# Mutating a minibinder against UPF0102 protein DCZ84_01225

The binder covers a surface built from a helix rich in lysine and arginine, a strand bearing a tryptophan, and a largely hydrophobic C-terminal tail, with aspartates nearby. This surface belongs to the target, UPF0102 protein DCZ84_01225 from the Parcubacteria group. The 63-residue minibinder meets it with helices 1 and 3.

Target sequence: MSDTKKQKIGALGEEHVATELIRRGHKIVDRNYCKPWGELDIVSMHENCIHFIEVKTVTRVTSSPHDYEAFENIHPWKRKRLGRIVRTYLLDKRIGDSIDWQIDAVSVTLDPDGGLLAMDFLEDIIL

Starting binder: SLDEVLEIVFNSFKEAILAGVPEERFQAVQQESVRRMEANGVPEDEIRFIVRYYRRRWLKRRR

Predicted complex (target, then binder):
Amino acid sequence: MSDTKKQKIGALGEEHVATELIRRGHKIVDRNYCKPWGELDIVSMHENCIHFIEVKTVTRVTSSPHDYEAFENIHPWKRKRLGRIVRTYLLDKRIGDSIDWQIDAVSVTLDPDGGLLAMDFLEDIIL
Amino acid sequence: SLDEVLEIVFNSFKEAILAGVPEERFQAVQQESVRRMEANGVPEDEIRFIVRYYRRRWLKRRR
């Protein structure tokens, strides 16, 4: 799959997630926040809590429990990288200690035509 | 290495949170984790950030 097609699939997955977050009452605060050391896909606010949402989009029928379990057992380098970019964001936006935050993971499965097959939320994953 | 120290700290906190340990046990994990990070040169503001994150997760999960 070419890099351009992967970019389009990822962007479509993020749009599905953003739409669902809005339906759930989230306010989308930022998208695709990026620094040399990391990136955040979607940042939202819901019930005085900042949600750092990581989106993984795949384009096959093999949506499996392993995708969920993979997020729960984040690779050590990604735990450090994600922690650093979250800290950067909180400092950059001057977010005080009175506002809680959490990290959520969302797995999006699309059919080959881009239709939504599944969307699975794993809320408040522990790094 | 520093990465190995952080991995130990992250795992210790995660295990304590998932086990739902009482406050005394959580504070012991926190104390040892702070000691390890300080001994390995982790900046104080990063230590505070890490501790605050895991303590909030622990508080949220206990009842």

All structures and outcomes here are computed predictions, with no measurements behind them. Mutations are always in the binder, and each design is made from the running best and compared with it.

## Design 1: Asp45Gly

Problem: How would you characterise the predicted impact of Asp45Gly on the bound state?

Solution: The modelled bound state is stabilised. Asp45, in helix 3, forms a salt bridge with target Arg87, whereas glycine only grazes that residue. The contacts do not explain the gain. Gly45 is carried forward.

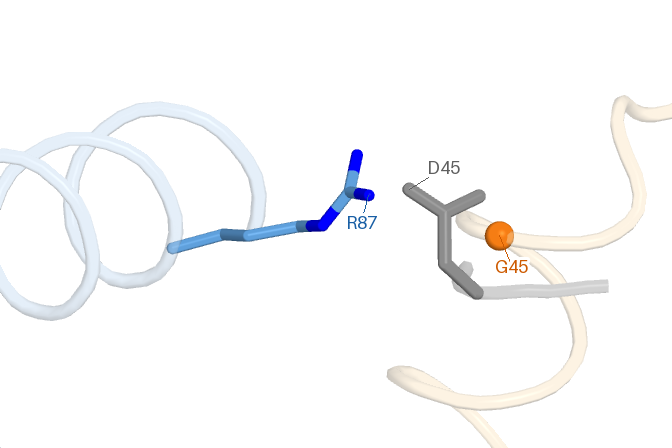
Asp45Gly beside target Arg87, with the old side chain gray, the new residue orange and the target's residues blue. Dashes in these pictures mark polar contacts in a single prediction; only those that persist from model to model count as bonds in the text.

## Design 2: Tyr54Thr

Problem: Is Tyr54Thr predicted to enhance binding?

Solution: No, it reduces predicted binding. Tyr54, in helix 3, lies against target Ile126 and Leu127 and hydrogen-bonds to the Leu127 backbone. The variant cannot be placed reliably; threonine is probably too short to reach the tail. Tyr54 stays.

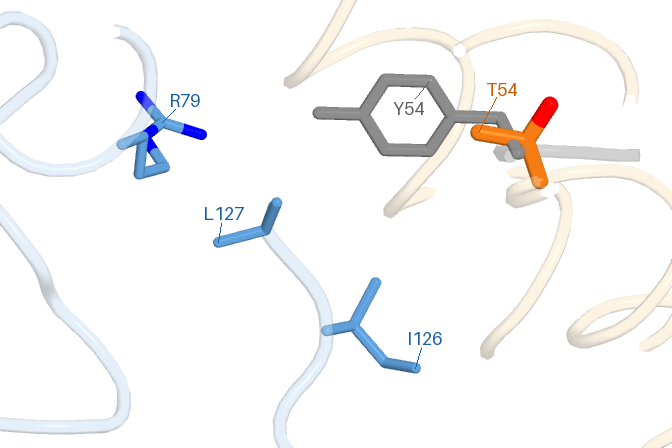
Tyr54Thr with target Arg79, Ile126 and Leu127.

## Design 3: Asn11Asp

Problem: Describe the predicted binding consequence of Asn11Asp.

Solution: Improvement. On helix 1, a hydrogen bond to target Arg79 becomes a salt bridge. Aspartate is similar in size to asparagine, so its negative charge is the likely advantage. Binder Arg52 also gains a hydrogen bond to the backbone of target Asp97. Asp11 joins the running best.

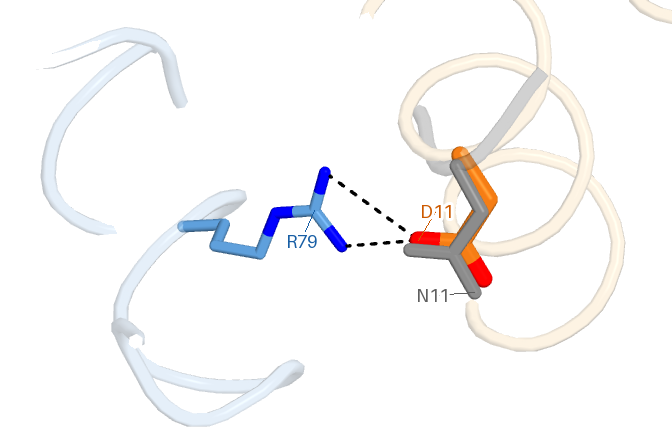
Asn11Asp beside target Arg79.

## Design 4: Phe10Leu and Tyr53Val

Problem: Hypothetically, would Phe10Leu with Tyr53Val make binding worse or better?

Solution: Far worse, by prediction. Phe10, in helix 1, rests on target Arg79 and Lys80. Tyr53, in helix 3, contacts target Trp101 and Leu127 and hydrogen-bonds to the tail's backbone. Smaller side chains plausibly leave gaps, but no dependable pose emerges and the blame cannot be divided. Both mutations are dropped.

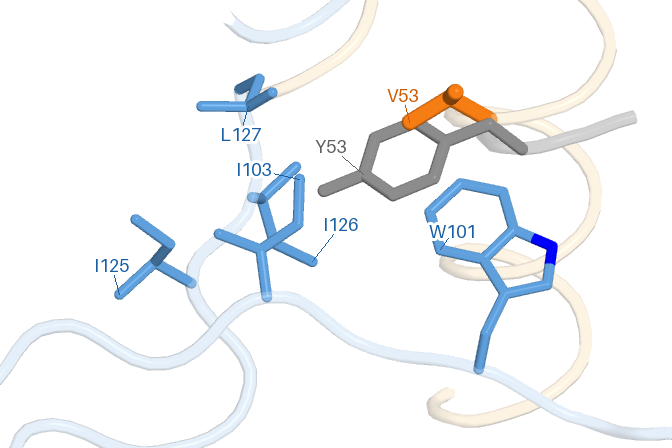
Tyr53Val with target Trp101, Ile103 and Ile125 to Leu127.

## Design 5: Phe49Leu, Tyr54Val and Arg57Pro

Problem: Imagine the running best with Phe49Leu, Tyr54Val and Arg57Pro. How would its predicted affinity compare?

Solution: Much lower affinity is expected. Along helix 3, Phe49 sits against target Arg87, Leu90 and Trp101, Tyr54 covers the tail, and Arg57 forms salt bridges with target Asp100 and Asp124. The variant's placement is uncertain. Lost aromatic surface and a helix distorted by proline could both contribute. None is kept.

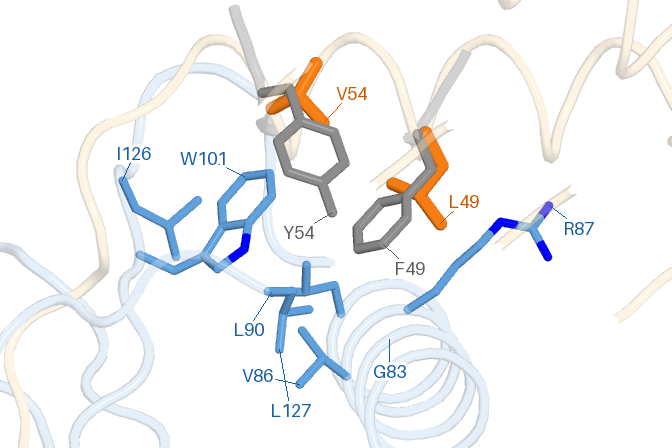
Phe49Leu and Tyr54Val, laid onto the earlier pose, with target Arg87, Leu90, Trp101, Ile126 and Leu127.

## Design 6: Leu18Lys and Arg57Glu

Problem: How are Leu18Lys and Arg57Glu expected to affect the bound state?

Solution: It is strongly destabilised in the model, with no trustworthy pose. Leu18, in helix 1, only brushes target Ile126, while Arg57 pairs with target Asp100 and Asp124. Glutamate would probably repel those aspartates, though the lysine may also cost something. Neither is retained.

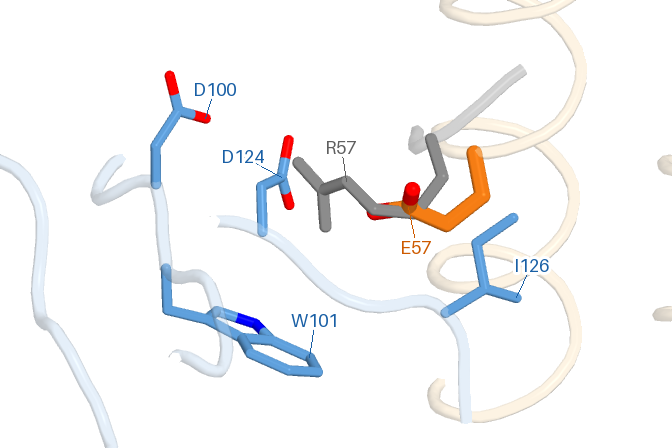
Arg57Glu with target Asp100, Trp101, Asp124 and Ile126.

## Design 7: Tyr53Arg

Problem: Does Tyr53Arg enhance predicted binding?

Solution: No, predicted binding falls sharply. Tyr53 fits against target Trp101 and Leu127 while hydrogen-bonding to the backbone of Ile125 and Leu127. The variant has no reliable pose. A flexible, charged arginine presumably cannot replace an aromatic ring among these hydrophobic neighbours. Tyr53 stays.

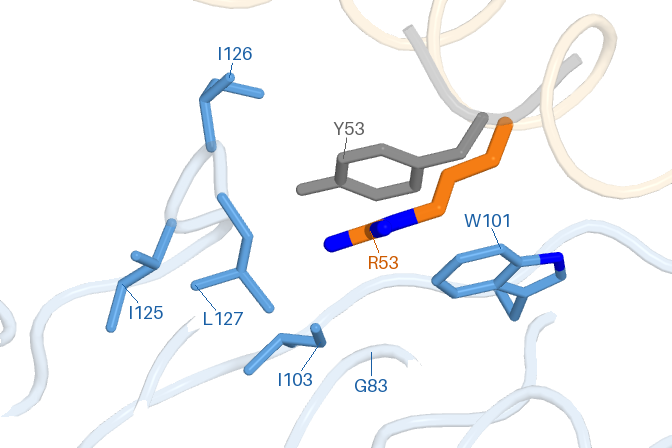
Tyr53Arg with target Gly83, Trp101, Ile103 and Ile125 to Leu127.

## Design 8: Lys14Ala

Problem: What does Lys14Ala do to computed binding?

Solution: Decline. The predicted loss is large. Lys14, in helix 1, lies along target Ile126 and hydrogen-bonds to its backbone, while alanine merely skims Ile126 and Leu127. Lysine seems to suit this spot by combining a long hydrocarbon stem with a hydrogen-bond donor at its tip. Lys14 stays.

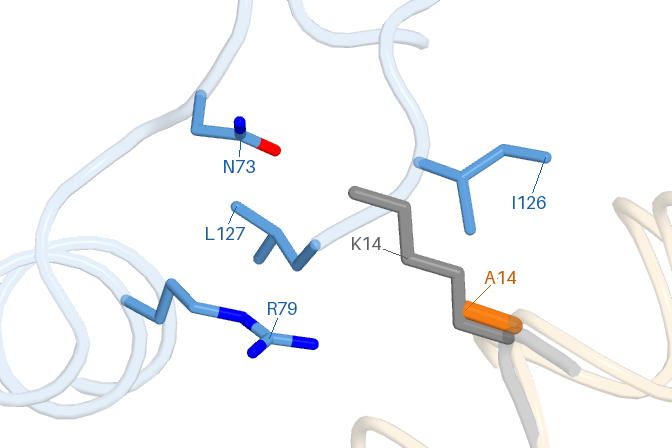
Lys14Ala with target Asn73, Arg79, Ile126 and Leu127.

## Design 9: Glu46Ile and Arg61Lys

Problem: Would Glu46Ile with Arg61Lys make modelled binding worse or better?

Solution: Much worse in the model. In helix 3, Glu46 lightly contacts target Arg84 and Arg87, and Arg61 leans on target Ile126. The variant cannot be positioned with confidence. Removing an acid near arginines may hurt, but these modest contacts do not explain so large a loss. Both mutations are discarded.

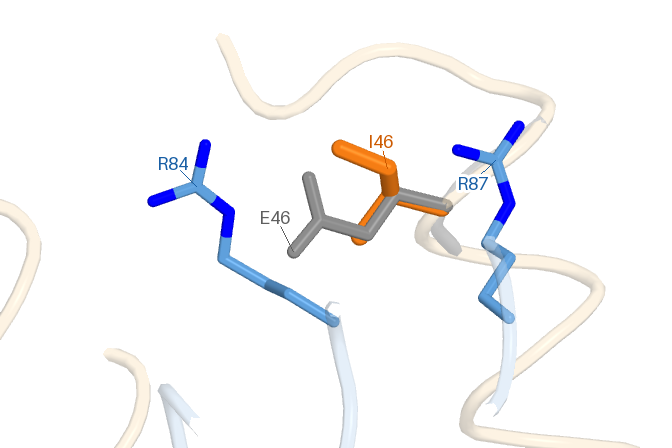
Glu46Ile, laid onto the earlier pose, with target Arg84 and Arg87.

## Design 10: Glu7Thr, Arg52Val and Lys60Arg

Problem: Imagine a version differing only by Glu7Thr, Arg52Val and Lys60Arg. How would its predicted affinity compare?

Solution: Predicted affinity is roughly unchanged. In helix 1, Thr7 gives up a salt bridge to target Arg79 and most contact with Pro76. In helix 3, Val52 lets go of target Asp97, while Arg60 keeps target Gln102 and Asp124 and adds a salt bridge to Asp100. Binder Leu18 also settles onto target Ile126. Gains may offset losses. The running best stands.

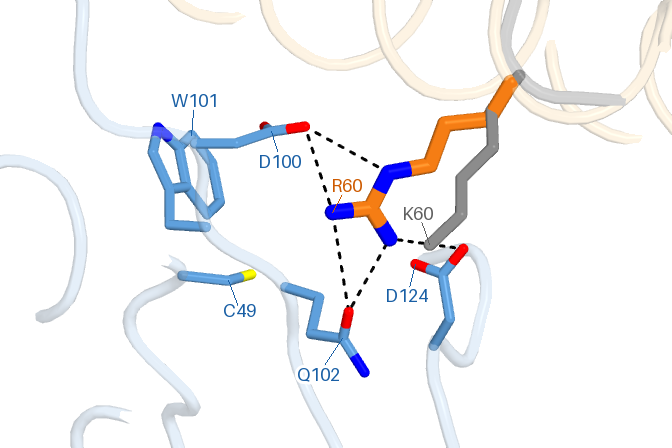
Lys60Arg with target Asp100, Trp101, Gln102 and Asp124.

## Design 11: Phe49Leu

Problem: How would you characterise the computed impact of Phe49Leu on the bound state?

Solution: The computed bound state is destabilised. Phe49 spans target Arg87, Leu90 and Trp101, but leucine holds only Leu90, suggesting that this patch needs the broad ring. Packing is also lost between binder Leu6 and Phe10 and target Lys80, and between binder Tyr54 and target Leu127. Binder Lys14 ends up near the like-charged target Arg79. Phe49 stays.

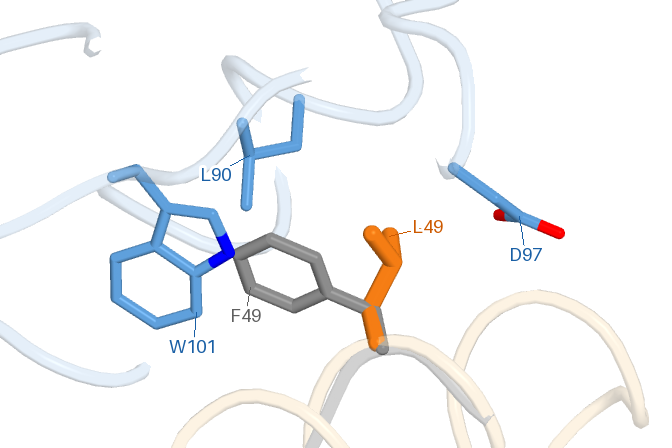
Phe49Leu, with the old binder laid onto the new pose, near target Leu90, Asp97 and Trp101.

## Design 12: Gly45Ala and Arg56Ile

Problem: Are Gly45Ala and Arg56Ile expected to enhance binding?

Solution: No, they reduce predicted binding. Ala45, like glycine, hardly reaches target Arg87. Further along helix 3, Ile56 loses arginine's salt bridge to target Asp100 and its hydrogen bonds to the Asp97 and Ile99 backbone. Binder Lys60 also loses its salt bridge to target Asp124. The contacts point toward position 56, but its effect is not isolated. Neither mutation is kept.

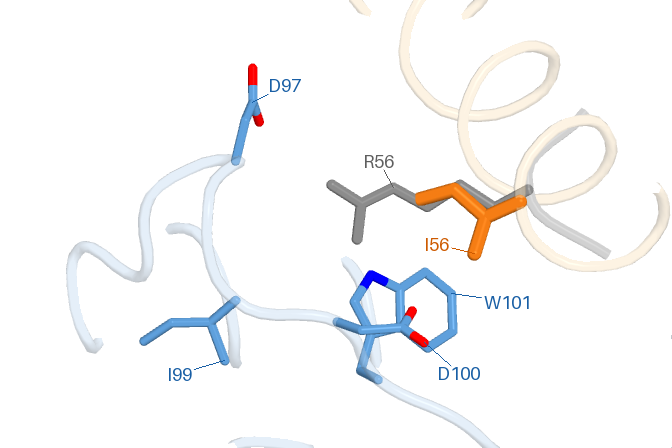
Arg56Ile with target Asp97, Ile99, Asp100 and Trp101.

## Design 13: Leu6Tyr and Arg57Lys

Problem: Describe the predicted binding consequence of Leu6Tyr with Arg57Lys.

Solution: Improvement. In helix 1, Tyr6 preserves leucine's packing against target Lys80 and adds a hydrogen bond to Arg84. Lys57 keeps the salt bridge to target Asp124 but releases Asp100 and the Trp101 backbone, and binder Lys60 loses its hydrogen bond to target Gln102. Tyrosine's polar tip may outweigh these losses, though neither mutation is tested alone. Both are carried forward.

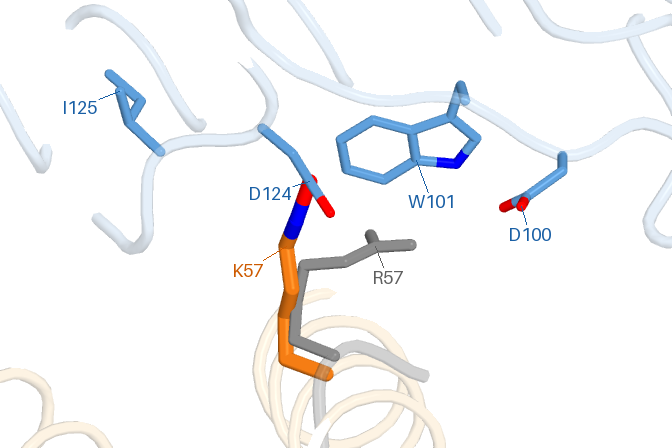
Arg57Lys with target Asp100, Trp101, Asp124 and Ile125.

## Design 14: Ile17Val, Arg52Gly and Lys57Gln

Problem: Hypothetically, would Ile17Val, Arg52Gly and Lys57Gln make binding worse or better?

Solution: Better, by prediction. Val17, in helix 1, retreats from target Ile126, Gly52 abandons target Asp97, and Gln57 trades a salt bridge with target Asp124 for a hydrogen bond. Meanwhile, binder Phe49 gains packing against target Gly83, and binder Arg61 gains a salt bridge to target Asp124. The benefit may therefore come from neighbours resettling. All three enter the running best.

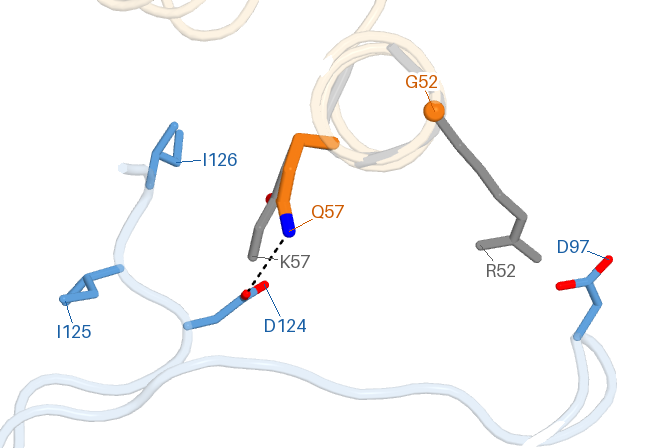
Lys57Gln and Arg52Gly with target Asp97, Asp124, Ile125 and Ile126.

## Design 15: Gly45Ser, Lys60Glu and Arg61Met

Problem: Imagine adding Gly45Ser, Lys60Glu and Arg61Met. How would predicted affinity compare?

Solution: Far lower affinity is predicted. Gly45 scarcely meets target Arg87, but Lys60 and Arg61 both form salt bridges with target Asp124. No convincing pose is found. Reversing one positive charge and removing the other probably spoils that pairing, although serine's share is unknown. None is adopted.

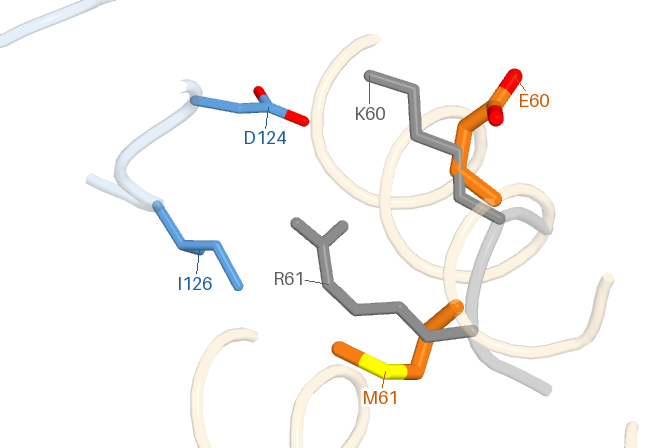
Arg61Met and Lys60Glu, laid onto the earlier pose, with target Asp124 and Ile126.

## Design 16: Arg56Gln

Problem: What impact is Arg56Gln expected to have on the bound state?

Solution: The modelled bound state is destabilised. Arg56 now lies against target Trp101 and hydrogen-bonds to its backbone, whereas glutamine makes no lasting contact. Binder Gln57 and Arg61 also lose their bonds to target Asp124, so the long arginine may steady this stretch of helix 3. Arg56 stays.

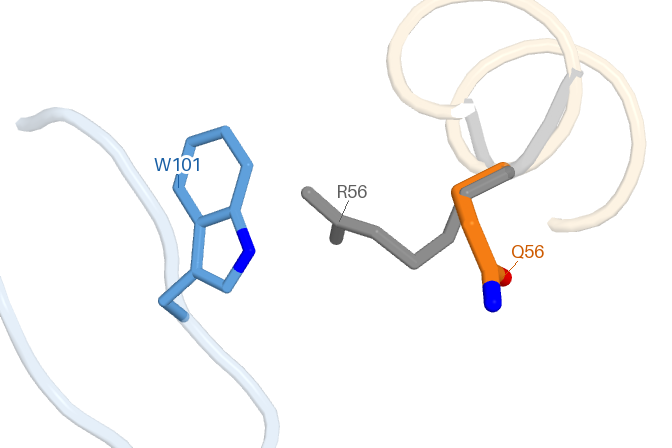
Arg56Gln beside target Trp101.

## Design 17: Phe10Leu, Glu46Asp and Tyr53Arg

Problem: Do Phe10Leu, Glu46Asp and Tyr53Arg enhance computed binding?

Solution: No, they greatly reduce computed binding, leaving the pose uncertain. In the running best, Phe10 contacts target Arg79 and Lys80, Glu46 forms a salt bridge with target Arg84, and Tyr53 meets target Trp101 and the tail. Tyr53Arg alone causes a large predicted loss in design 7, so it may suffice here. All are dropped.

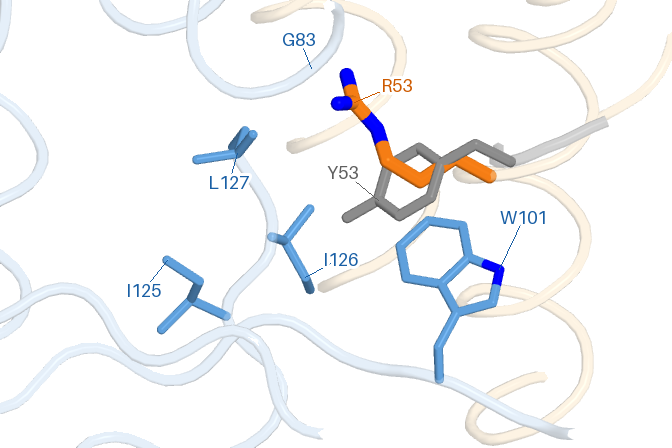
Tyr53Arg with target Gly83, Trp101 and Ile125 to Leu127.

## Design 18: Asp3Ala and Val17Thr

Problem: Which verdict describes the predicted effect of Asp3Ala with Val17Thr on binding?

Solution: Decline. The predicted drop is steep. In helix 1, Ala3 loses the salt bridge to target Lys80, while Thr17, like valine, only grazes target Ile126. Binder Gln57 also loses its hydrogen bond to target Asp124. Both the missing charge and the added polarity near Ile126 could matter. Neither mutation is kept.

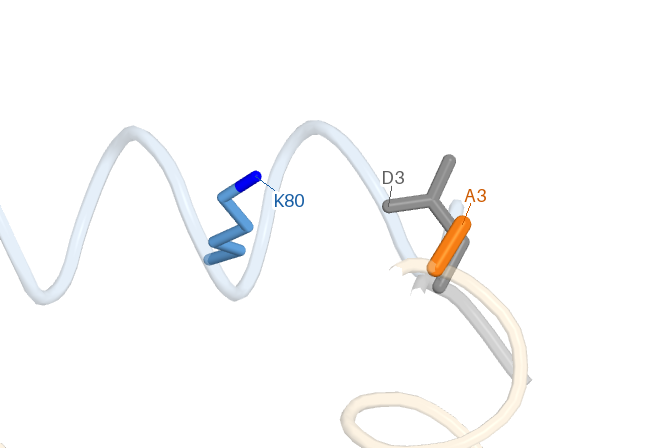
Asp3Ala beside target Lys80.

## The overall best design

Design 14 is the overall best and is predicted to bind far better than the start, with a confidently modelled interface. It carries Leu6Tyr, Asn11Asp, Ile17Val, Asp45Gly, Arg52Gly and Arg57Gln.

Final binder: SLDEVYEIVFDSFKEAVLAGVPEERFQAVQQESVRRMEANGVPEGEIRFIVGYYRRQWLKRRR

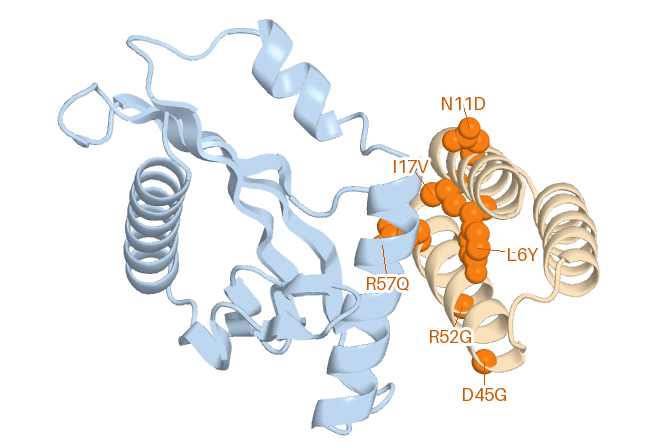
The final complex, with the target pale blue, the binder pale orange and side chains that differ from the start as orange spheres.

## What this target wants from a binder

The predictions favor an aromatic centre on helix 3: Phe49 against target Gly83, Arg87, Leu90 and Trp101, with Tyr53 and Tyr54 packing against the tail and hydrogen-bonding to its backbone. Binder Lys14 holds the same tail from helix 1. Single mutations support each of these choices.

Around that centre, they favor complementary charge, most clearly binder Asp11 opposite target Arg79, along with a long arginine at binder position 56 beside target Trp101. Combined mutations give less direct support for binder Asp3, Tyr6, Phe10 and Glu46 along the target's basic helix, and for positive side chains at binder positions 60 and 61 near target Asp124. Not every salt bridge is needed: binder positions 45 and 52 accept glycine, and 57 accepts glutamine.

The predictions argue against shrinking the central aromatics, putting arginine at binder position 53, or shortening Lys14 or Arg56. More tentatively, they disfavor proline within helix 3 and acids facing the target's aspartates.